The target is a HIT domain-containing protein from the Patescibacteria group.

Target sequence: MDDCIFCKIAKGEIPSDKVYEDDEVLAFLDISPKVPGHTLLIPKQHYPWFEDLPDELLDKVFRAAKRIAKDMKKDSSVGYVQVSVVGKDVPHAHVHLLPQKGISKASAL

Starting nanobody (VHH), numbered sequentially along the chain: QLQLVESGGGLVQAGGSMRLSCAASRNIDFYILGWHRQAPGKQRELVAKIIYTFPTYADSVKGRFTISRDNTKNTVYLQMNSLKVEDTAVYYCAARGLYERETYWGQGTQVTVSS

Co-folded model of the target and the binder:
């Protein structure tokens, strides 16, 4: 969609701070992060809502979410990763990944 | 604390090339790494940054400058080609953990491009 900001980001027409990319999905840092490292994960193809995703693309989006969350948790400052699908602000399916401070995997020492 | 030490600055003629290096005091795997510059009388501006393997450049340096990183040496580089007099500035290395708020800065290295 020519008017969709996430489509423009996926095409490279608007710059973004990428953290993961393959042929079908893109993840980038939110410019107004709720927490440090707040990441948006999108399919590159335009679907307005999460439930509009074809099953195969849905699988790829959430496999990427799992991968990114595991990478986030390698950093000792990340206790857990909140995964949220809200979607009302931009009509392009997107997943929020929010690395949260909490009981760190290293803090038990 | 993460410490950053720049090197490689100096005097170069317009049209020339120069490579800046920034050595980090510890592992940089989960850091956003960048180069900023401050010309006389100007505010500090981003020149280039890199997250994992994804670089971003200021429009004024695209096609001329290349940022890269060697995580095994804890080092980030800025290759500067086709240098112009307006590239004259103090260049600062910067690092911020992907999951942290604080930015660490180097002391800066002077780059002077003469015509």
């Amino acid at each position: 969609m020519d008017d969709c900001i996430f489509c423009k980001i996926a095409k490279g027409e608007i710059p973004s701070d990428k953290v993961y990319e393959d042929d079908e999905v893109l993840a980038f840092l939110d410019i107004s992060p709720k927490v440090p490292g707040h990441t948006l994960l999108i399919p590159k193809q335009h679907y307005p809502w999460f439930e509009d995703l074809p099953d195969e693309l849905l699988d790829k989006v959430f496999r990427a979410a799992k991968r990114i969350a595991k990478d986030m948790k390698k950093d000792s400052s990340v206790g857990y990763v909140q995964v949220s699908v809200v979607g009302k602000d931009v009509p392009h399916a997107h997943v929020h990944l929010l690395p949260q401070k909490g009981i760190s995997k290293a803090s038990a020492l | 604390q993460l410490q950053l030490v720049e090197s490689g600055g100096g005097l170069v003629q317009a049209g020339g090339s120069m490579r800046l290096s920034c050595a980090a005091s510890r592992n940089i795997d989960f850091y956003i790494l960048g180069w900023h510059r401050q010309a006389p009388g100007k505010q500090r501006e981003l020149v280039a940054k890199i997250i994992y393997t994804f670089p971003t450049y200021a429009d004024s340096v695209k096609g001329r400058f290349t940022i890269s990183r060697d995580n095994t040496k804890n080092t980030v580089y800025l290759q500067m080609n086709s240098l112009k007099v307006e590239d004259t500035a103090v260049y600062y290395c910067a690092a911020r953990g992907l999951y942290e708020r604080e930015t660490y800065w180097g002391q800066g290295t002077q780059v002077t491009v003469s015509s």

All structures and changes in binding described here are computed predictions, and none has been checked by experiment.

## Candidate 1

F54S with Y99W gives a much poorer predicted binder than the starting design, which remains the parent sequence. In the parent, binder Phe54 (CDR2) lies against target Lys18 through Glu21, and binder Tyr99 (CDR3) touches target Gly37, Met72, Asp75, Val78 and Pro99. Serine removes one ring and tryptophan enlarges the other. The candidate cannot be placed reliably on the target, and either mutation could be responsible.

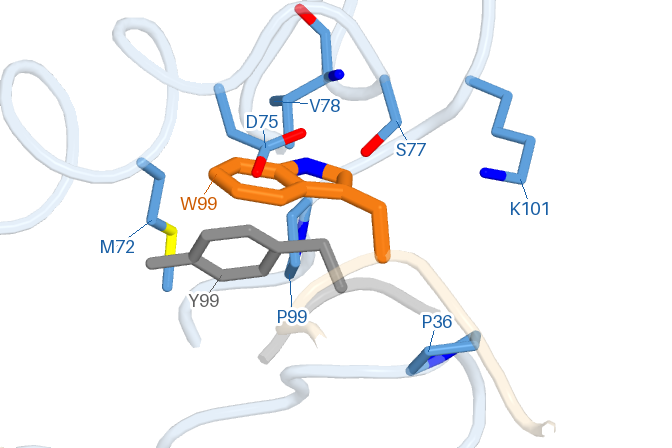
Y99W is overlaid on the parent pose near target Met72, Val78 and Pro99, with the old side chain gray, the new one orange and target residues blue. Only one of the repeated predictions is pictured each time, with dashes for its possible hydrogen bonds; only those that persist from model to model count as bonds in the text.

## Candidate 2

The candidate carrying L98I and R101G is a poorer predicted binder. In the parent's CDR3, Leu98 forms a backbone-to-backbone hydrogen bond with target Gly37, and Arg101 rests on target Pro36. No dependable pose emerges, so altered branching at 98 and the missing side chain at 101 are both only possible causes.

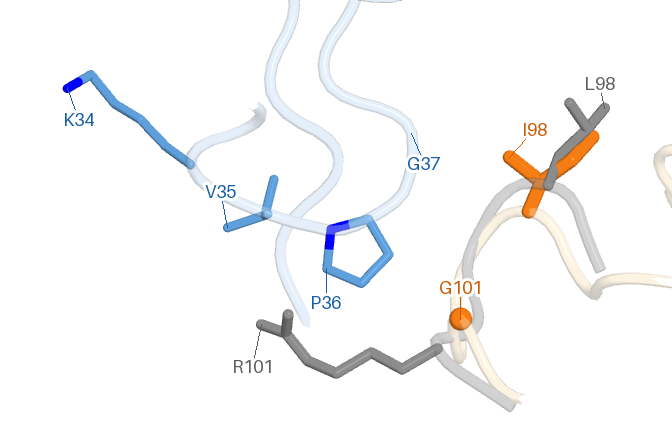
L98I and R101G are overlaid on the parent pose beside target Lys34 through Gly37.

## Candidate 3

L98N alone also yields a poorer predicted binder. Asparagine could in principle keep leucine's backbone bond to target Gly37, so that contact does not explain the result, and the candidate's own placement is uncertain.

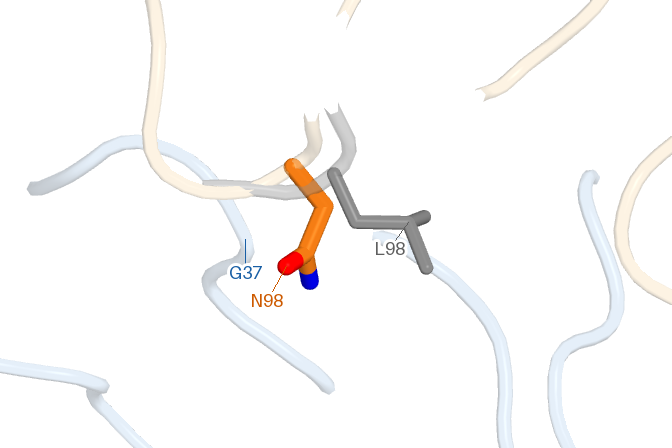
L98N is overlaid on the parent pose near target Gly37.

## Candidate 4

With L98V, the nanobody is again a poorer predicted binder. Valine branches close to the backbone and might disfavor the loop shape that reaches target Gly37, but there is no reliable pose to confirm this.

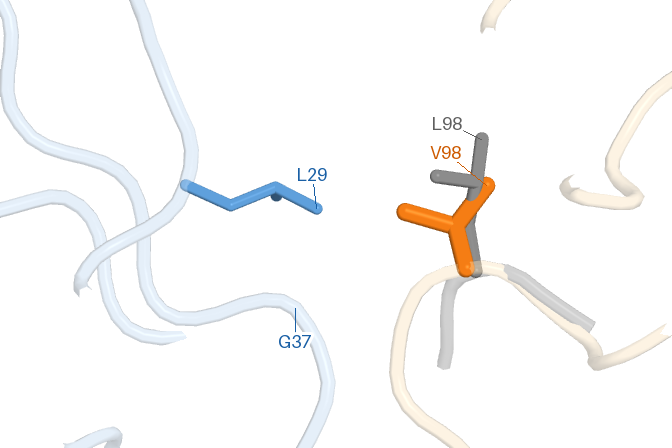
L98V is overlaid on the parent pose near target Leu29 and Gly37.

## Candidate 5

I28A with Y99E makes a better predicted binder, which becomes the parent sequence. Binder position 28 (CDR1) has no steady target contact before or after. Binder Glu99 gives up tyrosine's largely nonpolar contacts, instead touching target Pro36 and forming a salt bridge with the positively charged target Lys101.

The pose also shifts. Binder Tyr52 reaches target Met72, and binder Thr53 hydrogen-bonds to target Asp71, while binder Phe30, Leu98 and Arg101 lose their earlier interactions with target Lys74, Gly37 and Pro36, respectively. The gain may reflect this whole rearrangement and cannot be assigned to one mutation.

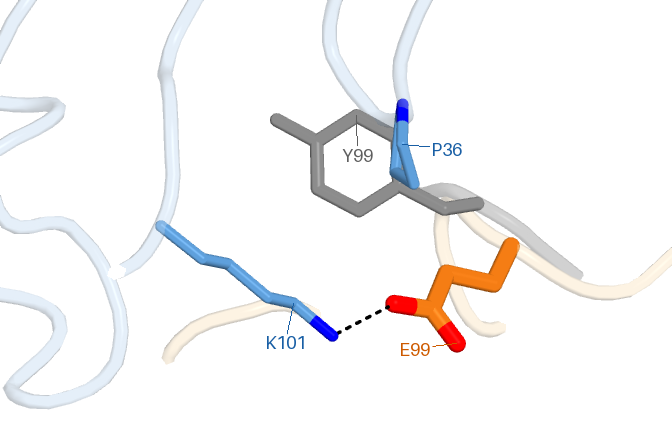
Y99E is shown with target Pro36 and Lys101.

## Candidate 6

A much poorer predicted binder results from Y52F and F54I. In the parent's CDR2, Tyr52 contacts target Val19 and Met72, while Phe54 covers target Lys18 through Glu21. Both replacements are hydrophobic, yet no reliable pose remains, suggesting that the hydroxyl at 52, the flat ring at 54 or both matter.

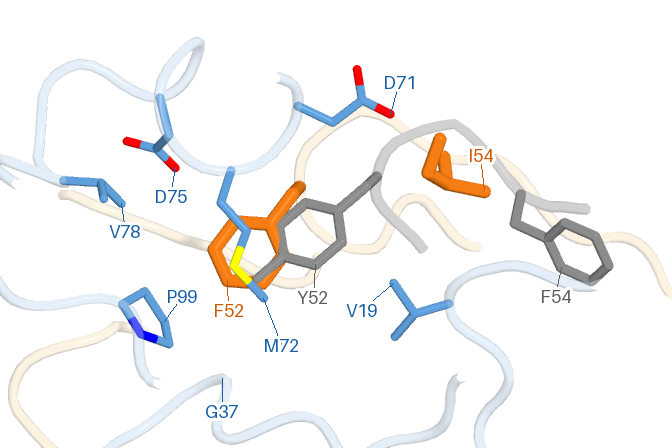
Y52F and F54I are shown with target residues including Val19, Asp71 and Met72.

## Candidate 7

Combining K49W with Y52H gives a far poorer predicted binder. Tryptophan cannot reproduce the salt bridge from binder Lys49 to target Asp17, and histidine offers target Val19 and Met72 a smaller, more polar ring than tyrosine. Either could account for the result, but the new contacts are unresolved.

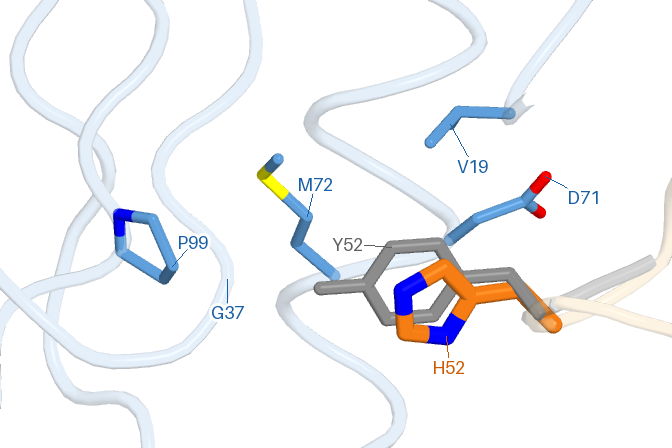
Y52H is overlaid on the parent pose near target Val19, Asp71 and Met72.

## Candidate 8

The K49N and F54L candidate is likewise a much poorer predicted binder. Asparagine removes the positive charge facing target Asp17, and leucine removes the ring along target Lys18 through Glu21. The modelled placement is uncertain, and the two effects cannot be separated.

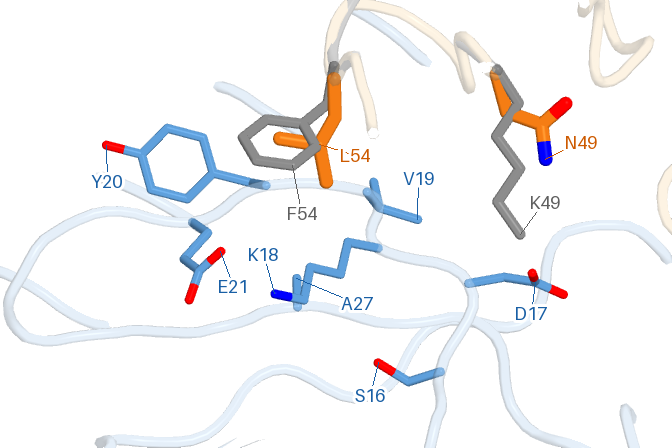
K49N and F54L are overlaid on the parent pose beside target Ser16 through Glu21.

## Candidate 9

Y52T by itself produces a much poorer predicted binder. Threonine is probably too short to replace the ring against target Val19 and Met72. Although no trustworthy pose is available, this single mutation shows that the prediction depends strongly on binder Tyr52.

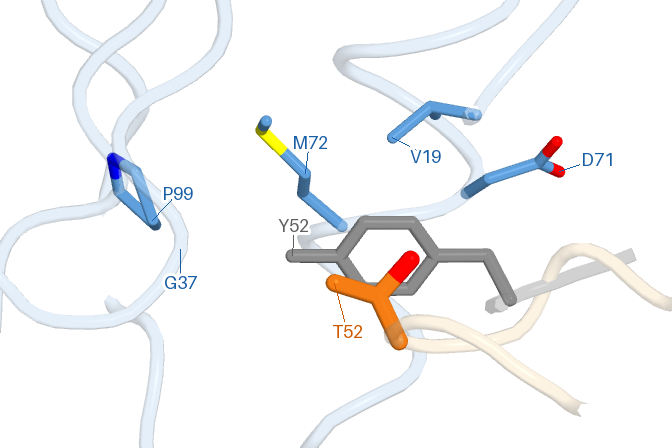
Y52T is shown near target Val19, Asp71 and Met72.

## Candidate 10

Together, T53S and L98N give a better predicted binder, and both enter the parent sequence. Binder Ser53 keeps the hydrogen bond to target Asp71 but loses threonine's packing there. Binder Leu98 lies against target Pro36 and Gly37, whereas the amide of Asn98 hydrogen-bonds to target Asp75 and Ser77. Binder Asp29 also gains a hydrogen bond to the backbone of target Ser76, and binder Tyr52 now touches target Asp71.

L98N is unfavorable in candidate 3, so its effect appears to depend on context. The intervening shift in pose may bring polar partners within reach, although T53S may also contribute.

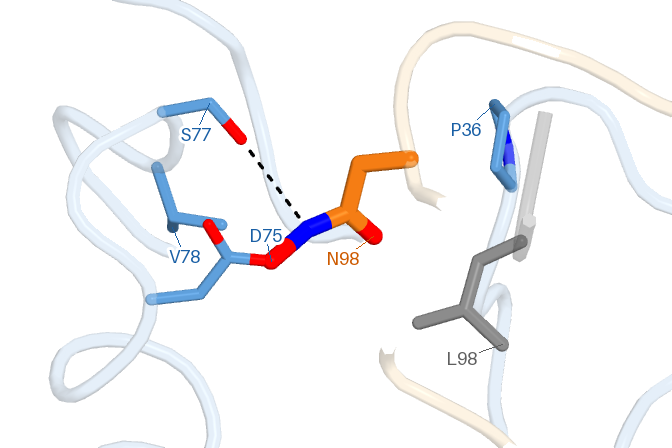
L98N is shown with target Pro36, Asp75, Ser77 and Val78.

## Candidate 11

N98I turns the new parent into a far poorer predicted binder. Isoleucine's side chain cannot hydrogen-bond to target Asp75 or Ser77, and the candidate has no well-defined pose. This supports a role for binder Asn98's polar contacts in this background.

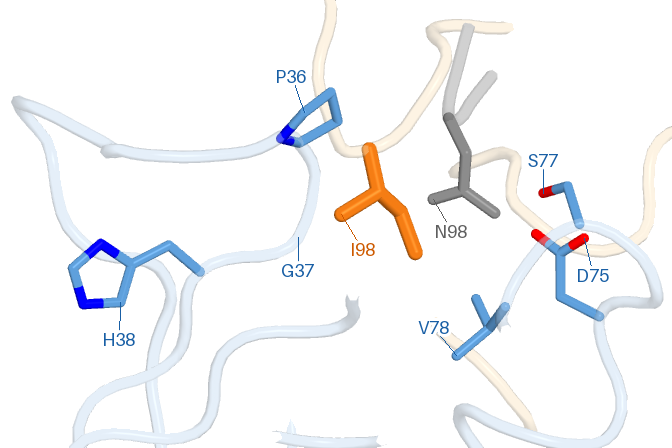
N98I is overlaid on the parent pose near target Pro36, Asp75 and Ser77.

## Candidate 12

Pairing F54L with the reversion N98L makes a much poorer predicted binder. Binder Leu54 still touches target Lys18 through Tyr20 but misses Glu21. Binder Leu98 rests against target Pro36 and Asp75 without asparagine's hydrogen bonds. Binder Tyr52 also trades its contact with target Asp71 for a hydrogen bond to the backbone of target Gly37. The losses at either mutated position could explain the decline.

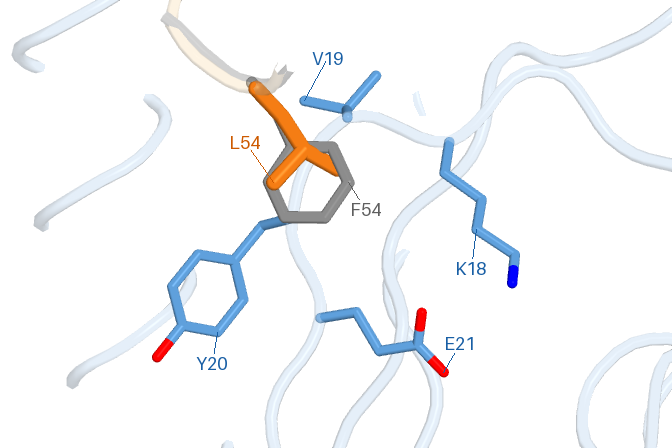
F54L is shown beside target Lys18 through Glu21.

## Candidate 13

The T56N candidate is a better predicted binder and replaces the parent sequence. Binder Thr56 (CDR2) only grazes target Lys18, whereas Asn56 sits against it and hydrogen-bonds to its backbone, plausibly because the amide reaches farther. This seems to outweigh losses elsewhere: binder Asp29 no longer bonds to the backbone of target Ser77, and binder Tyr31 and Ile32 leave target Leu29.

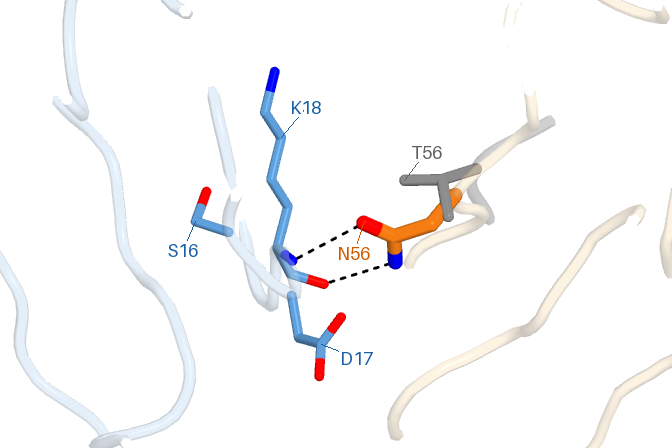
T56N is shown with target Ser16, Asp17 and Lys18.

## Candidate 14

With F54L and N98Q, the result is a much poorer predicted binder. Binder Leu54 again falls short of target Glu21. Binder Gln98, a methylene longer than asparagine, bonds to the backbone of target Pro36 instead of to Asp75 and Ser77, and touches target Pro36, Val78 and Pro99. Keeping an amide thus does not preserve its partners here, though neither mutation's cost is isolated.

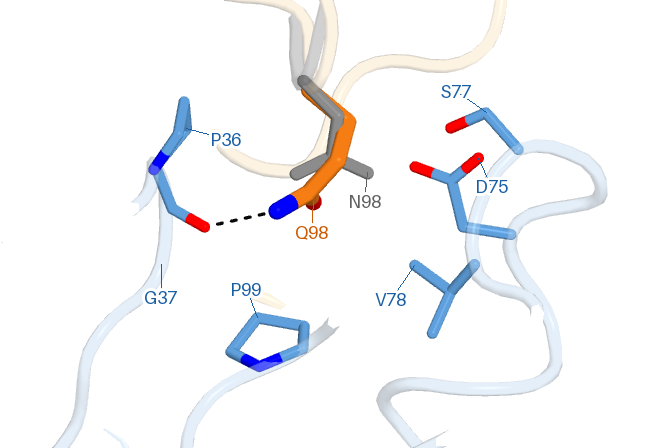
N98Q is shown with target residues including Pro36, Asp75 and Ser77.

## Candidate 15

G97S gives a comparable predicted binder and is not carried forward. Glycine and serine at binder position 97 both make only marginal contact with target Pro36. Binder Asp29 regains its hydrogen bond to the backbone of target Ser77, without evident benefit.

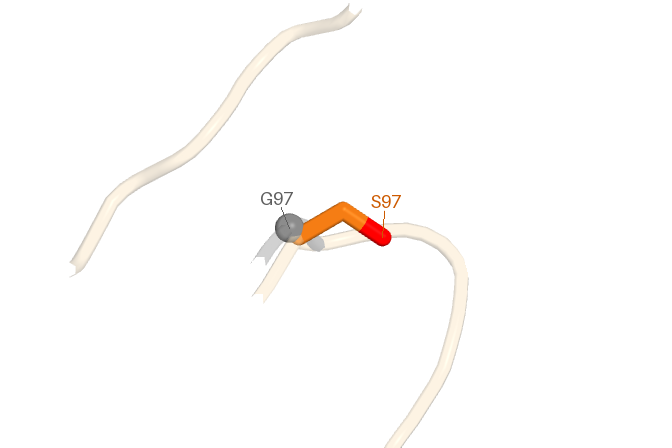
G97S is shown with no target residue close enough to draw.

## Candidate 16

D29K with N98P yields a far poorer predicted binder. Binder Asp29 hydrogen-bonds to target Ser76 but sits near the like charge of target Asp75. Lysine might be expected to suit that charge, yet it merely brushes target Lys74. Binder Pro98 contacts target Pro36 and Gly37, giving up the bonds to Asp75 and Ser77. The pose shifts, with binder Glu99 meeting target Pro36 and binder Tyr31 leaving target Pro36 and Gly37. Lost hydrogen bonds at either position, or proline's backbone constraint, may be responsible.

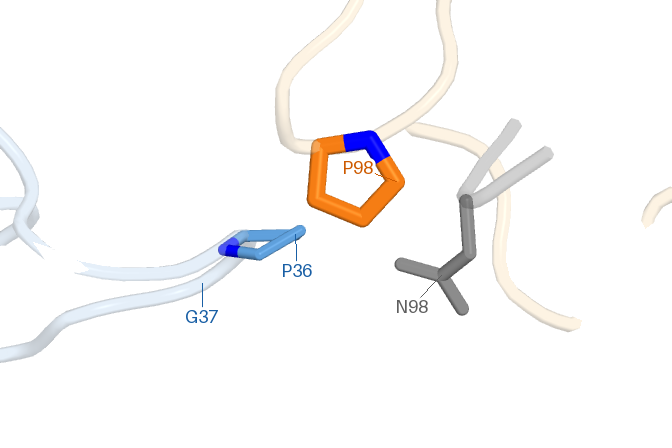
N98P is shown with target Pro36 and Gly37.

## Final design and target preferences

Candidate 13 is the best design overall and a much better predicted binder than the start. It carries I28A, T53S, T56N, L98N and Y99E, and its interface is modelled with moderate confidence.

Final sequence: QLQLVESGGGLVQAGGSMRLSCAASRNADFYILGWHRQAPGKQRELVAKIIYSFPNYADSVKGRFTISRDNTKNTVYLQMNSLKVEDTAVYYCAARGNEERETYWGQGTQVTVSS

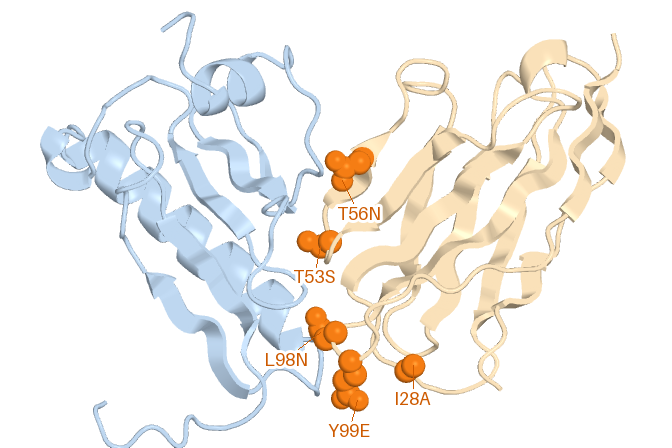
The final complex is shown with the target pale blue, the binder pale orange and side chains that differ from the start as orange spheres.

The predictions favor a binder whose CDR2 combines aromatic packing with polar contacts. Binder Tyr52 lies against target Val19, Asp71 and Met72, and binder Phe54 spans target Lys18 through Glu21. Around these rings, the binder offers a positive Lys49 to target Asp17, a Ser53 hydroxyl to target Asp71 and an Asn56 amide to the backbone of target Lys18. Single mutations support Tyr52 and Asn56, whereas the evidence for positions 49, 53 and 54 comes from paired changes. Binder Tyr31 and Ile51 add packing but are untested.

In the final pose, CDR3 is best served by a short amide at binder position 98, facing target Asp75 and Ser77. Binder Glu99 ends up against target Ser77, so its earlier salt bridge appears dispensable. The predictions argue against shrinking the CDR2 rings, removing the charge at binder position 49, or placing hydrophobic or longer side chains at 98 once its hydrogen bonds are established. They also give no support for reversing the charge of binder Asp29, which bonds to target Ser76 despite the acidic residue nearby.